The target was an ArnR1-like winged helix-turn-helix domain-containing protein from the DPANN group of archaea, and the sequence used may cover only one domain of it. The site spanned several helices and the neighbouring loops and strands. It was rich in lysine and arginine, with an exposed tyrosine in one part and a leucine flanked by glutamates in another.

Target sequence: MARDKTDIICDVLQIISKKGGSIKPTRLMYGSNLSHKQMKLYTEEMIKKSWIKKIENNEKQLIEITDNGRRILEKLLEMREFEITMGLRRTEE

The binder was an antibody Fv, starting from: VH: QVQLVQSGAEVKKPGASVKVSCKASGYTFTRWEIHWVRQAPGQGLEWMGYIWPYYGDTKYNEKFKGKATMTSDTSASTAYMELSSLRSDDTAVYYCARAGSGDLQQFLYWGQGTTVTVSS VL: DIVMTQSPSTLSASVGDRVTITCKASQSVYDDLAWYQQKPGKAPKLLISDATQLLSGVPSRFSGSGSGTEFTLTISSLQPDDFATYFCQQDLKYPYTFGQGTKLEIK

Predicted complex (target, then binder):
Amino acid sequence: MARDKTDIICDVLQIISKKGGSIKPTRLMYGSNLSHKQMKLYTEEMIKKSWIKKIENNEKQLIEITDNGRRILEKLLEMREFEITMGLRRTEE
Amino acid sequence: QVQLVQSGAEVKKPGASVKVSCKASGYTFTRWEIHWVRQAPGQGLEWMGYIWPYYGDTKYNEKFKGKATMTSDTSASTAYMELSSLRSDDTAVYYCARAGSGDLQQFLYWGQGTTVTVSS
Amino acid sequence: DIVMTQSPSTLSASVGDRVTITCKASQSVYDDLAWYQQKPGKAPKLLISDATQLLSGVPSRFSGSGSGTEFTLTISSLQPDDFATYFCQQDLKYPYTFGQGTKLEIK
């Protein structure tokens, strides 16, 4: 079953967050199971919303979660837990 | 100043269980996965899985599903790995590890290792 | 699983020698490849991240090269402190996997 947009955003933010708050773009793409096209689409949108940002560290491009991104992630995880509790979401992922 | 300190060596009999601890200091414990890696005597390294303490999210290497259970206690900044139904081939050194920050996303910080010996 | 194969398994060398250890991945891991040094009774120590990035405090005689499926760790002039076991590791894809190790021994 394909993930919806909300699930993809949640997965992206969670991966960045649990890697200490920043990650290489390629590692994020593979870890979140995104195509190159999806990776570009989602990161551009999430940057516009100020949930993530691009940073440069030692001449390497990284993606960093913002404070707003962590707050959104917290709400998305709470919503996912509610959906599981109400039997609206499968727990096998 | 990141530091991972593991519990001491254990000697167990087949069929028992053991719980190894990994106490973290020098960083925000909930912001990072803790990974577990094993090394059997004279052998290479095997990745076992991780726990993300913030949410209790875990990922296991398929080889260790049912054998290992990873948990954490955020109030103690400590990760745990429990091995159940021990067999002699579970004898190994078990390490906890954390990635580096930024572009150093591979295992920069390691615990000192915990030797688990399973013998009759 | 991505299989990491190191060669040689054991390497005998003398102080001052140039040594090369290779690591081959069963599929492309891009540059998501680490090199570790391990001495007896000690935890592994990260030497090189992302195939080529030398960590701070690691002697400049160590270097890493390669991408995709073939990678090389080189020690340009072997020192006594370098006799150890070396592991490569991919961290592109779960399960993370290590090479079987290369034991570097004094000749």
């Amino acid at each position: 079953m394909a993930r919806d947009k909300t699930d993809i955003i949640c997965d992206v933010l969670q991966i960045i967050s649990k890697k200490g708050g920043s990650i290489k773009p390629t590692r994020l793409m593979y870890g979140s199971n995104l195509s190159h096209k999806q990776m570009k689409l989602y990161t551009e949108e999430m940057i516009k919303k100020s949930w993530i940002k691009k940073i440069e560290n030692n001449e390497k491009q990284l993606i960093e979660i913002t404070d707003n991104g962590r707050r959104i992630l917290e709400k998305l995880l709470e919503m996912r837990e509610f959906e599981i509790t109400m039997g609206l979401r499968r727990t096998e992922e | 100043q990141v530091q991972l300190v593991q519990s001491g060596a254990e000697v167990k009999k087949p069929g028992a269980s053991v719980k190894v601890s990994c106490k973290a200091s020098g960083y925000t414990f909930t912001r990072w996965e803790i990974h577990w890696v094993r090394q059997a005597p004279g052998q290479g390294l095997e990745w076992m899985g991780y726990i993300w303490p913030y949410y209790g999210d875990t990922k296991y290497n398929e080889k260790f599903k049912g054998k290992a259970t990873m948990t954490s206690d955020t109030s103690a900044s400590t990760a745990y790995m429990e091995l159940s139904s021990l067999r002699s081939d579970d004898t190994a050194v078990y390490y906890c590890a954390r990635a580096g920050s930024g572009d150093l996303q591979q295992f920069l910080y390691w615990g000192q290792g915990t030797t688990v010996t399973v013998s009759s | 699983d991505i299989v990491m194969t190191q060669s040689p398994s054991t390497l005998s060398a003398s102080v001052g020698d140039r040594v090369t250890i290779t690591c081959k991945a069963s599929q492309s891991v891009y540059d998501d490849l680490a090199w570790y040094q391990q001495k007896p009774g000690k935890a592994p120590k990260l030497l090189i991240s992302d195939a080529t990035q030398l960590l701070s405090g690691v002697p400049s005689r160590f270097s890493g090269s390669g991408s995709g499926t073939e990678f090389t760790l080189t020690i340009s002039s072997l020192q006594p402190d370098d006799f150890a076991t070396y592991f490569c590791q991919q961290d592109l894809k779960y399960p993370y996997t290590f090479g079987q190790g290369t034991k570097l021994e004094i000749k």

All structures and effects on binding described here came from computation, and none was observed in an experiment. Numbering is sequential along each chain and follows no antibody scheme. Binder residues are marked VH or VL, and residues without either mark belong to the target.

In the starting design, VH Glu33, Tyr50, Trp52 and Asp57 gathered around target Lys18, while VH Glu33 and VL Tyr94 and Tyr96 engaged target Lys19. A cluster of VL aspartates faced target Lys24 and Arg27. Each mutant was made from, and compared with, the working design, meaning the best-ranked sequence up to that point.

VH Tyr50Gln, in CDR-H2, ranked far worse than the starting design. The tyrosine had formed a hydrogen bond with target Lys18. The mutant could not be placed reliably on the target, so the glutamine's contacts were unknown, and loss of support for Lys18 was only a plausible cause. The tyrosine stayed.

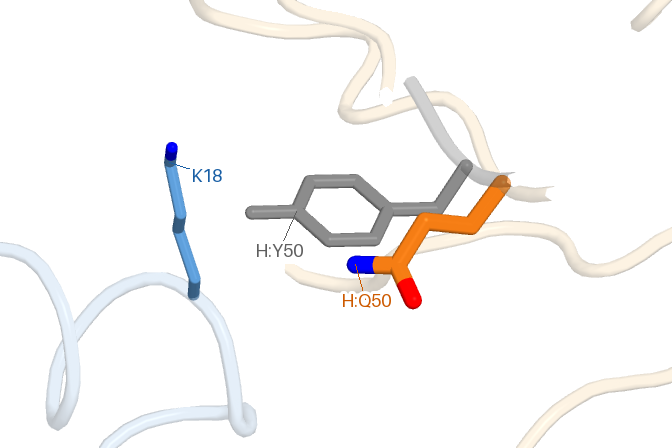
VH Tyr50Gln beside target Lys18, with the old side chain in gray, the new one in orange and the target in blue. The close-ups each come from a single predicted structure, whose polar contacts are dashed; the text goes by what most predictions agree on, which may be fewer bonds.

With VH Tyr54Arg, in the same loop, predicted binding was about unchanged. The tyrosine had only grazed target Glu74, whereas arginine formed a salt bridge with it. An ion pair must pay for the water it displaces, which may have cancelled the gain. The edit was not kept.

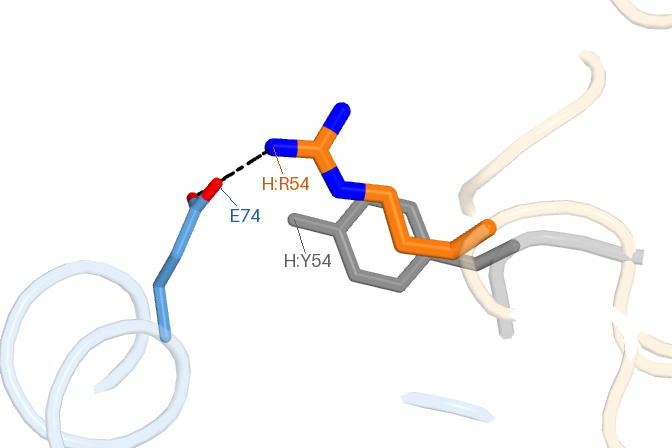
VH Tyr54Arg, shown with target Glu74.

VH Tyr54Leu ranked level with the working design and was set aside. Leucine gave up the faint contact with target Glu74 and found no lasting partner. Since aromatic, charged and aliphatic side chains all fared alike, this position probably contributed little.

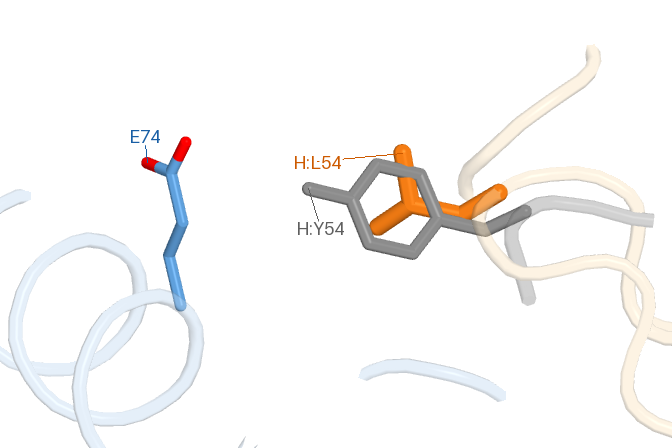
VH Tyr54Leu next to target Glu74.

The neighbouring edit, VH Tyr55Arg, gave a mutant predicted to bind more tightly. The tyrosine had rested against target Leu77 and Glu81. Arginine kept the contact with Leu77 and formed a salt bridge with Glu81, while VH Gln105 lost its hydrogen bond to the backbone of target Ser22. A flexible, polar side chain may have suited this acidic stretch of helix better than a bulky ring. This mutant became the working design.

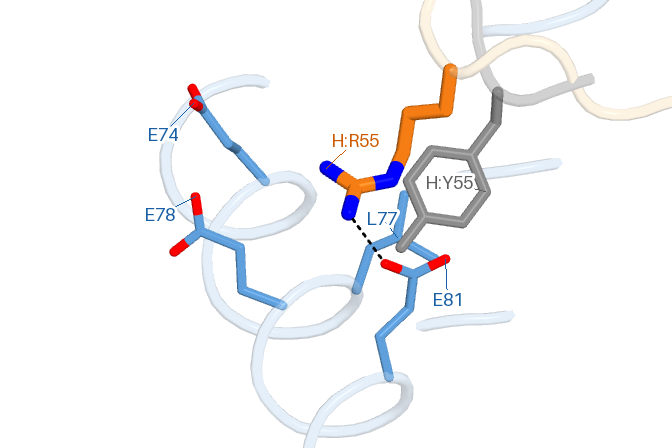
VH Tyr55Arg among target Glu74, Leu77, Glu78 and Glu81.

In CDR-H3, VH Gly102Phe ranked worse. A backbone hydrogen bond from the glycine to target Ser22 gave way to packing of the ring against target Ile55 and Asn57. Elsewhere, VH Tyr54 settled against target Leu77 and VH Gln105 regained its bond to the Ser22 backbone. The added contacts did not pay off, perhaps because fitting a large ring strained the loop. Glycine was retained.

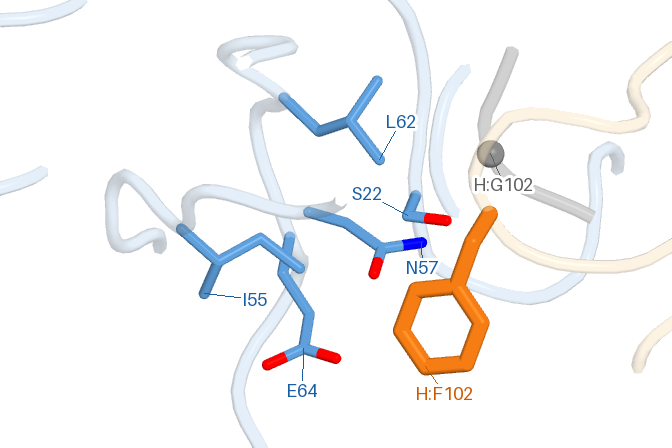
VH Gly102Phe with target Ser22, Ile55, Asn57, Leu62 and Glu64.

VL Gln53Tyr, in CDR-L2, left the ranking much as it was. The glutamine had lightly brushed target Lys60. Tyrosine lay against target Asn58 and hydrogen-bonded to it, and VH Asp103 also gained a bond to that residue. Bonds to a loop asparagine may have been worth little more than the bonds to water they replaced, and the edit was dropped.

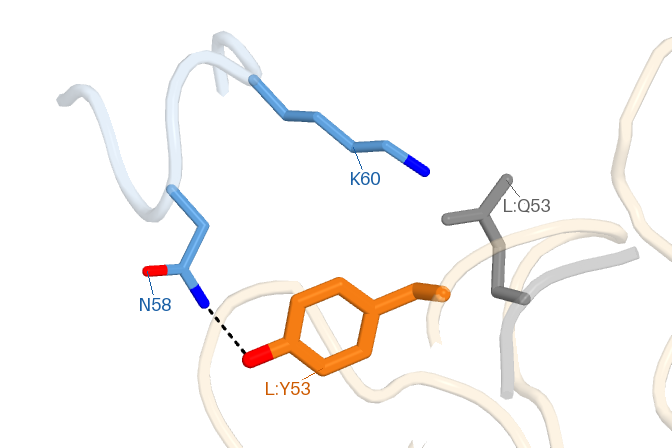
VL Gln53Tyr near target Asn58 and Lys60.

The VH Trp52Val mutant was predicted to bind more weakly. In CDR-H2, the tryptophan had spread across target Gln14, Ser17 and Lys18, but valine reached only Lys18. Both side chains are hydrophobic, so the breadth of the indole ring was probably what mattered on this helix surface. The working design kept its tryptophan.

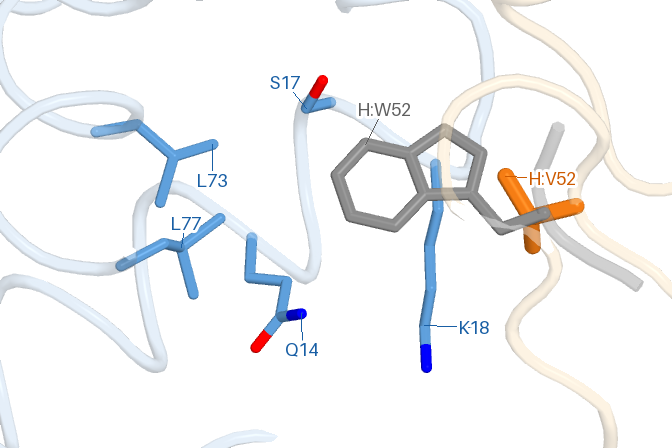
VH Trp52Val with target Gln14, Ser17, Lys18, Leu73 and Leu77.

VH Arg55Asn ranked about the same as the working design. Asparagine lost the salt bridge to target Glu81 and only skimmed target Gln14 and Leu77, while VH Tyr54 took over the packing on Leu77. The salt bridge therefore seemed dispensable. The earlier gain may have owed as much to removing the tyrosine as to adding a charge, or the neighbouring ring may have compensated here. Arginine stayed.

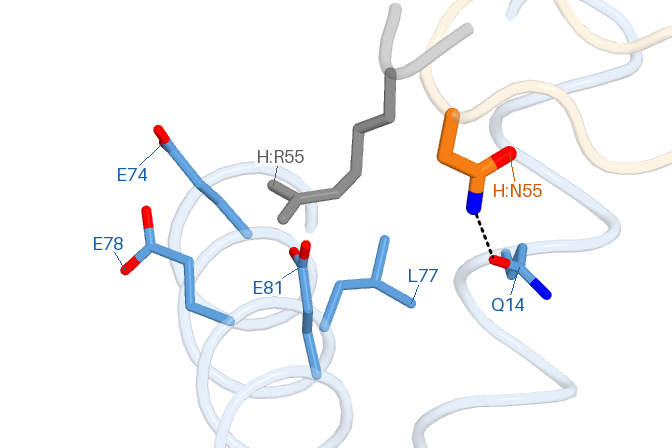
VH Arg55Asn with target Gln14, Glu74, Leu77, Glu78 and Glu81.

Tighter binding was predicted for VH Ala99Glu, in CDR-H3. Alanine had made no consistent contact, whereas glutamate lay along target Lys19 and formed salt bridges with both Lys19 and Arg27. Nearby, VH Asp103 gained a hydrogen bond to target Asn58, and VH Gln105 gained packing on target Ile23 and a bond to the Lys24 backbone. VL Asp32 lost its salt bridge to target Arg27. The likely benefit was a carboxylate with enough reach to sit between basic residues at the heart of the site. The edit was carried forward.

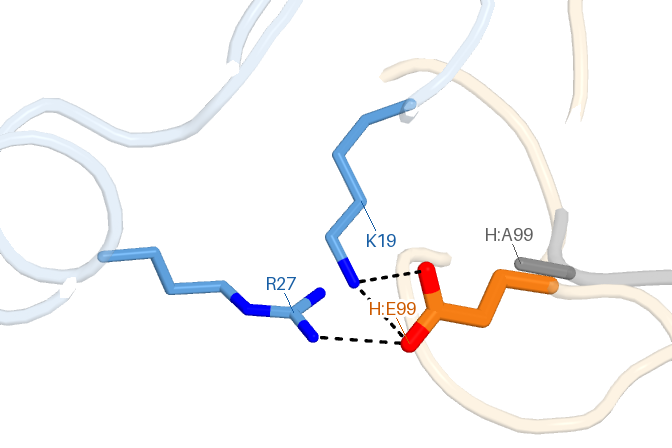
VH Ala99Glu with target Lys19 and Arg27.

VH Gln106Ser, further along CDR-H3, ranked better and joined the working design. The glutamine had made only glancing contact with target Arg27, and serine had no stable partner, so direct contacts did not explain the result. Elsewhere, VH Asp103 packed against target Asn58, VL Tyr30 against target Thr26, and VL Asp32 hydrogen-bonded to that threonine. VL Gln53 lost a hydrogen bond to target Lys60, and VL Asp91 its salt bridge to target Arg27. The smaller side chain may have let the surrounding loops settle differently.

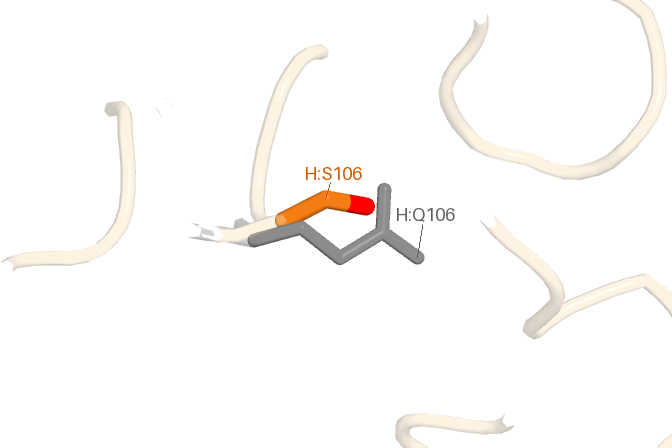
VH Gln106Ser, with no target residue near enough to be drawn.

The VH Gln105Leu mutant was predicted to bind far more weakly and was discarded. The glutamine had hydrogen-bonded to target Arg27 and to the backbone of Ser22 and Lys24, while resting on Ile23. Leucine packed against Ile23 and Arg27 without any of those bonds. New hydrogen bonds linked VH Gly102 to target Ser22 and VH Asp103 to target Asn57, but the recently gained packing on target Asn58 and Thr26 disappeared. A bulky nonpolar group may have shut water away from polar atoms while offering them nothing in return.

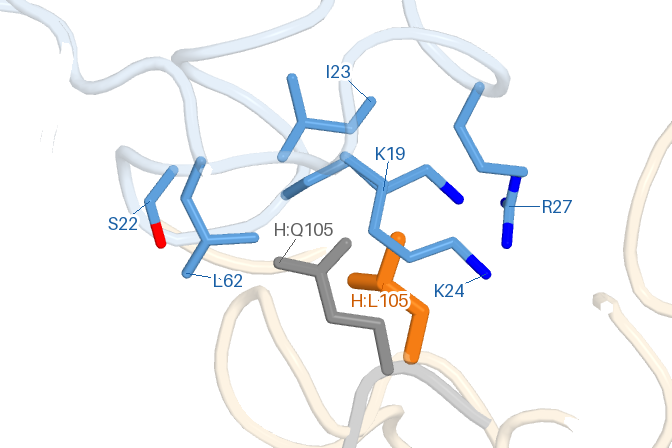
VH Gln105Leu among target Lys19, Ser22, Ile23, Lys24, Arg27 and Leu62.

VL Tyr30Phe, in CDR-L1, made no appreciable difference to the ranking. Phenylalanine preserved the packing against target Thr26 and target Tyr30 but could not hydrogen-bond to the latter. The hydroxyl thus appeared to add little, and the working design was left as it was.

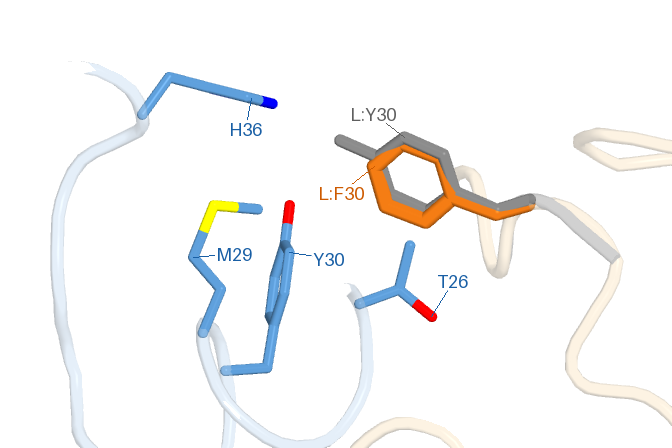
VL Tyr30Phe with target Thr26, Met29, Tyr30 and His36.

For VH Gln105Gly, predicted binding stayed about level. Glycine gave up the glutamine's hydrogen bonds and packing, keeping just a slight touch on target Arg27, while VH Asp103 gained contact with target Asn57. Missing bonds alone could therefore hardly account for the leucine result. A reading that fits both is that this polar niche accepted either a hydrogen-bonding side chain or room for water, but penalized hydrophobic bulk. Glutamine remained.

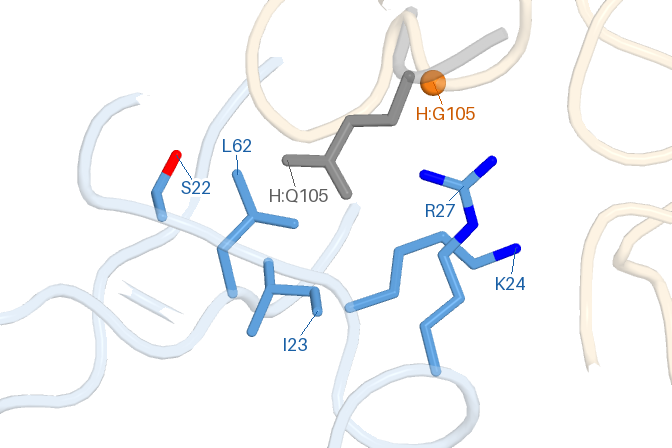
VH Gln105Gly with target Ser22, Ile23, Lys24, Arg27 and Leu62.

VL Gln53His ranked alongside the working design and was not adopted. It exchanged a marginal contact with target Lys60 for an equally marginal one with Asn58. Together with the tyrosine mutant, this suggested a tolerant position at the rim of the interface.

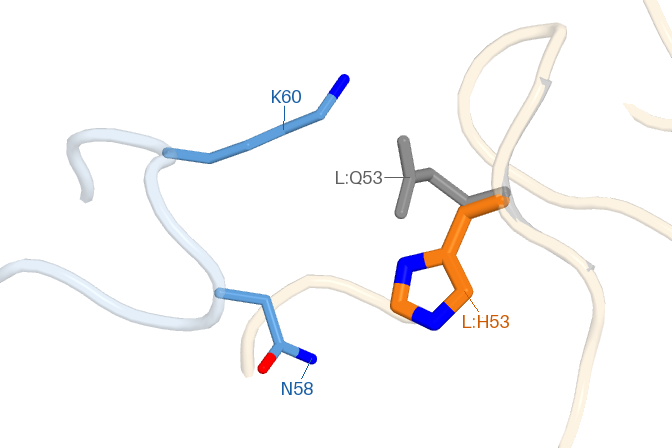
VL Gln53His beside target Asn58 and Lys60.

The ranking also held steady with VL Tyr30Asp. Aspartate scarcely reached target Thr26 and target Tyr30, where the ring had packed, and VL Asp32 and VL Leu92 lost their contacts with that threonine. VH Gln105 traded its bond to the target Ser22 backbone for packing on Arg27, and VL Gln53 regained its bond to target Lys60. Either the ring mattered little or these shifts offset its removal. The tyrosine was kept.

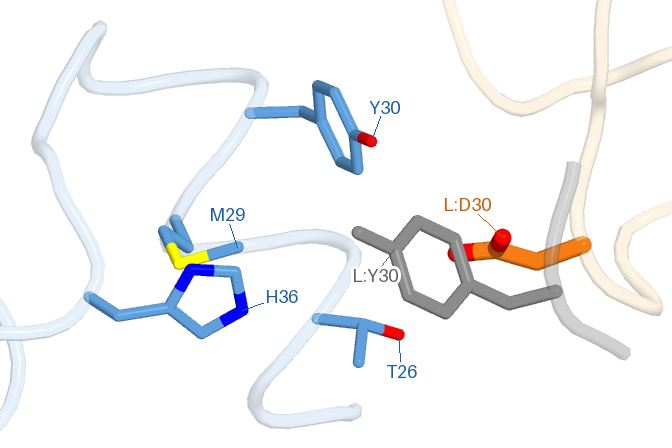
VL Tyr30Asp near target Thr26, Met29, Tyr30 and His36.

VH Gly102Asn was predicted to bind about as tightly as the working design. By this stage the glycine lay only loosely against target Ser22, Asn57 and Leu62, and asparagine packed on Asn57. Glycine was evidently not required, so the trouble with phenylalanine more likely lay in its size or hydrophobicity, although it had been tested in an earlier background. The edit was not carried forward.

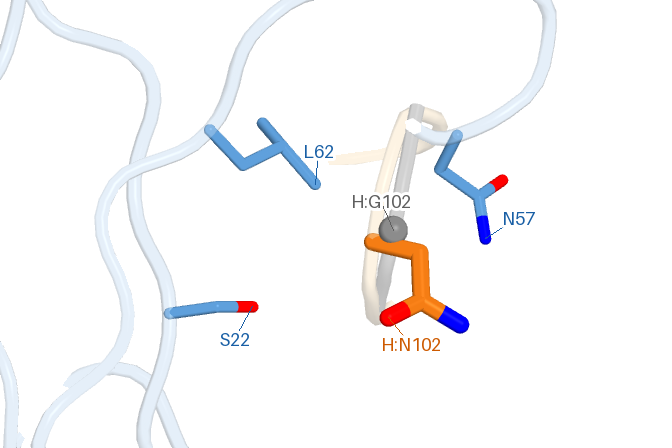
VH Gly102Asn with target Ser22, Asn57 and Leu62.

In CDR-L3, VL Leu92Phe ranked neither clearly better nor worse, and leucine stayed. Leucine had touched both target Thr26 and target Tyr30, while phenylalanine met only the tyrosine. VH Trp52 gained contact with target Leu77, and VL Gln53 a bond to target Lys60. VH Gln105 lost its contacts with target Ser22 and Ile23 but packed on Arg27, and VH Asp103 stopped packing on target Asn58. The gains and losses apparently balanced.

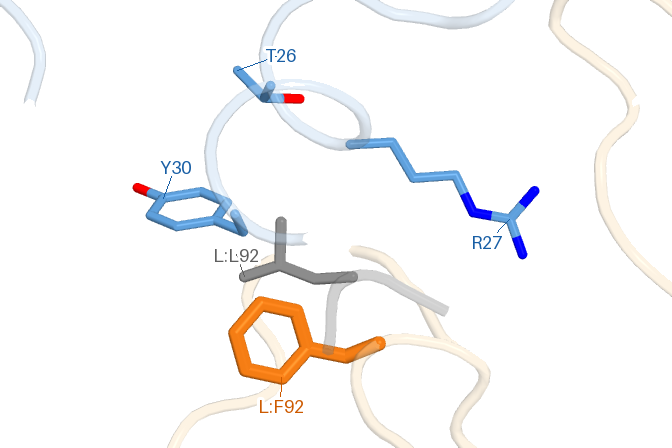
VL Leu92Phe beside target Thr26, Arg27 and Tyr30.

The best design overall carried VH Tyr55Arg, VH Ala99Glu and VH Gln106Ser. It ranked far better than the starting design, and its interface was predicted with confidence.

Final sequence: VH: QVQLVQSGAEVKKPGASVKVSCKASGYTFTRWEIHWVRQAPGQGLEWMGYIWPYRGDTKYNEKFKGKATMTSDTSASTAYMELSSLRSDDTAVYYCAREGSGDLQSFLYWGQGTTVTVSS VL: DIVMTQSPSTLSASVGDRVTITCKASQSVYDDLAWYQQKPGKAPKLLISDATQLLSGVPSRFSGSGSGTEFTLTISSLQPDDFATYFCQQDLKYPYTFGQGTKLEIK

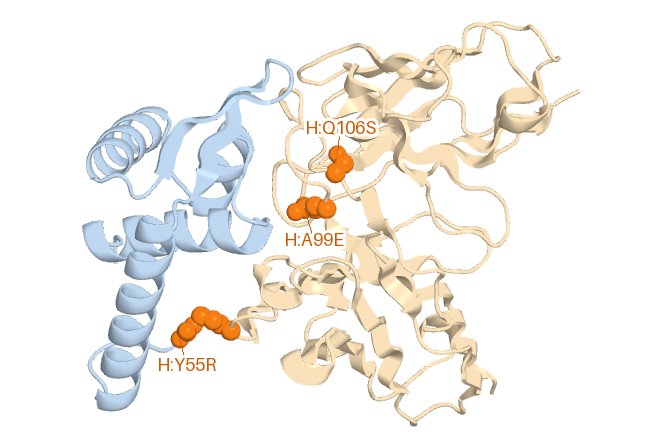
The final complex, with the target in pale blue, the binder in pale orange and the side chains that differ from the start as orange spheres.

Overall, the predictions favored a binder that met the target's basic centre with carboxylates and hydrogen-bonding aromatics. The best-supported choices were tyrosine at VH 50 against target Lys18, a broad tryptophan ring at VH 52 along the same helix, and glutamate at VH 99 between target Lys19 and Arg27. In the final model, VH Glu33 and VH Asp57 also paired with target Lys19 and Lys18, respectively, VL Asp32 and VL Asp50 with target Lys24, and VL Tyr94 and VL Tyr96 bonded to target Lys19, although no edit tested these positions.

Around that core, the predictions favored arginine over tyrosine at VH 55, with asparagine doing about as well as arginine. They also favored a small serine at VH 106, and accepted glutamine or glycine at VH 105 and glycine or asparagine at VH 102. They disfavored leucine at VH 105, phenylalanine at VH 102, and the smaller replacements tried for the rings at VH 50 and VH 52. VH 54 and VL 30, 53 and 92 tolerated every substitution tried, and new contacts there did not bring tighter predicted binding.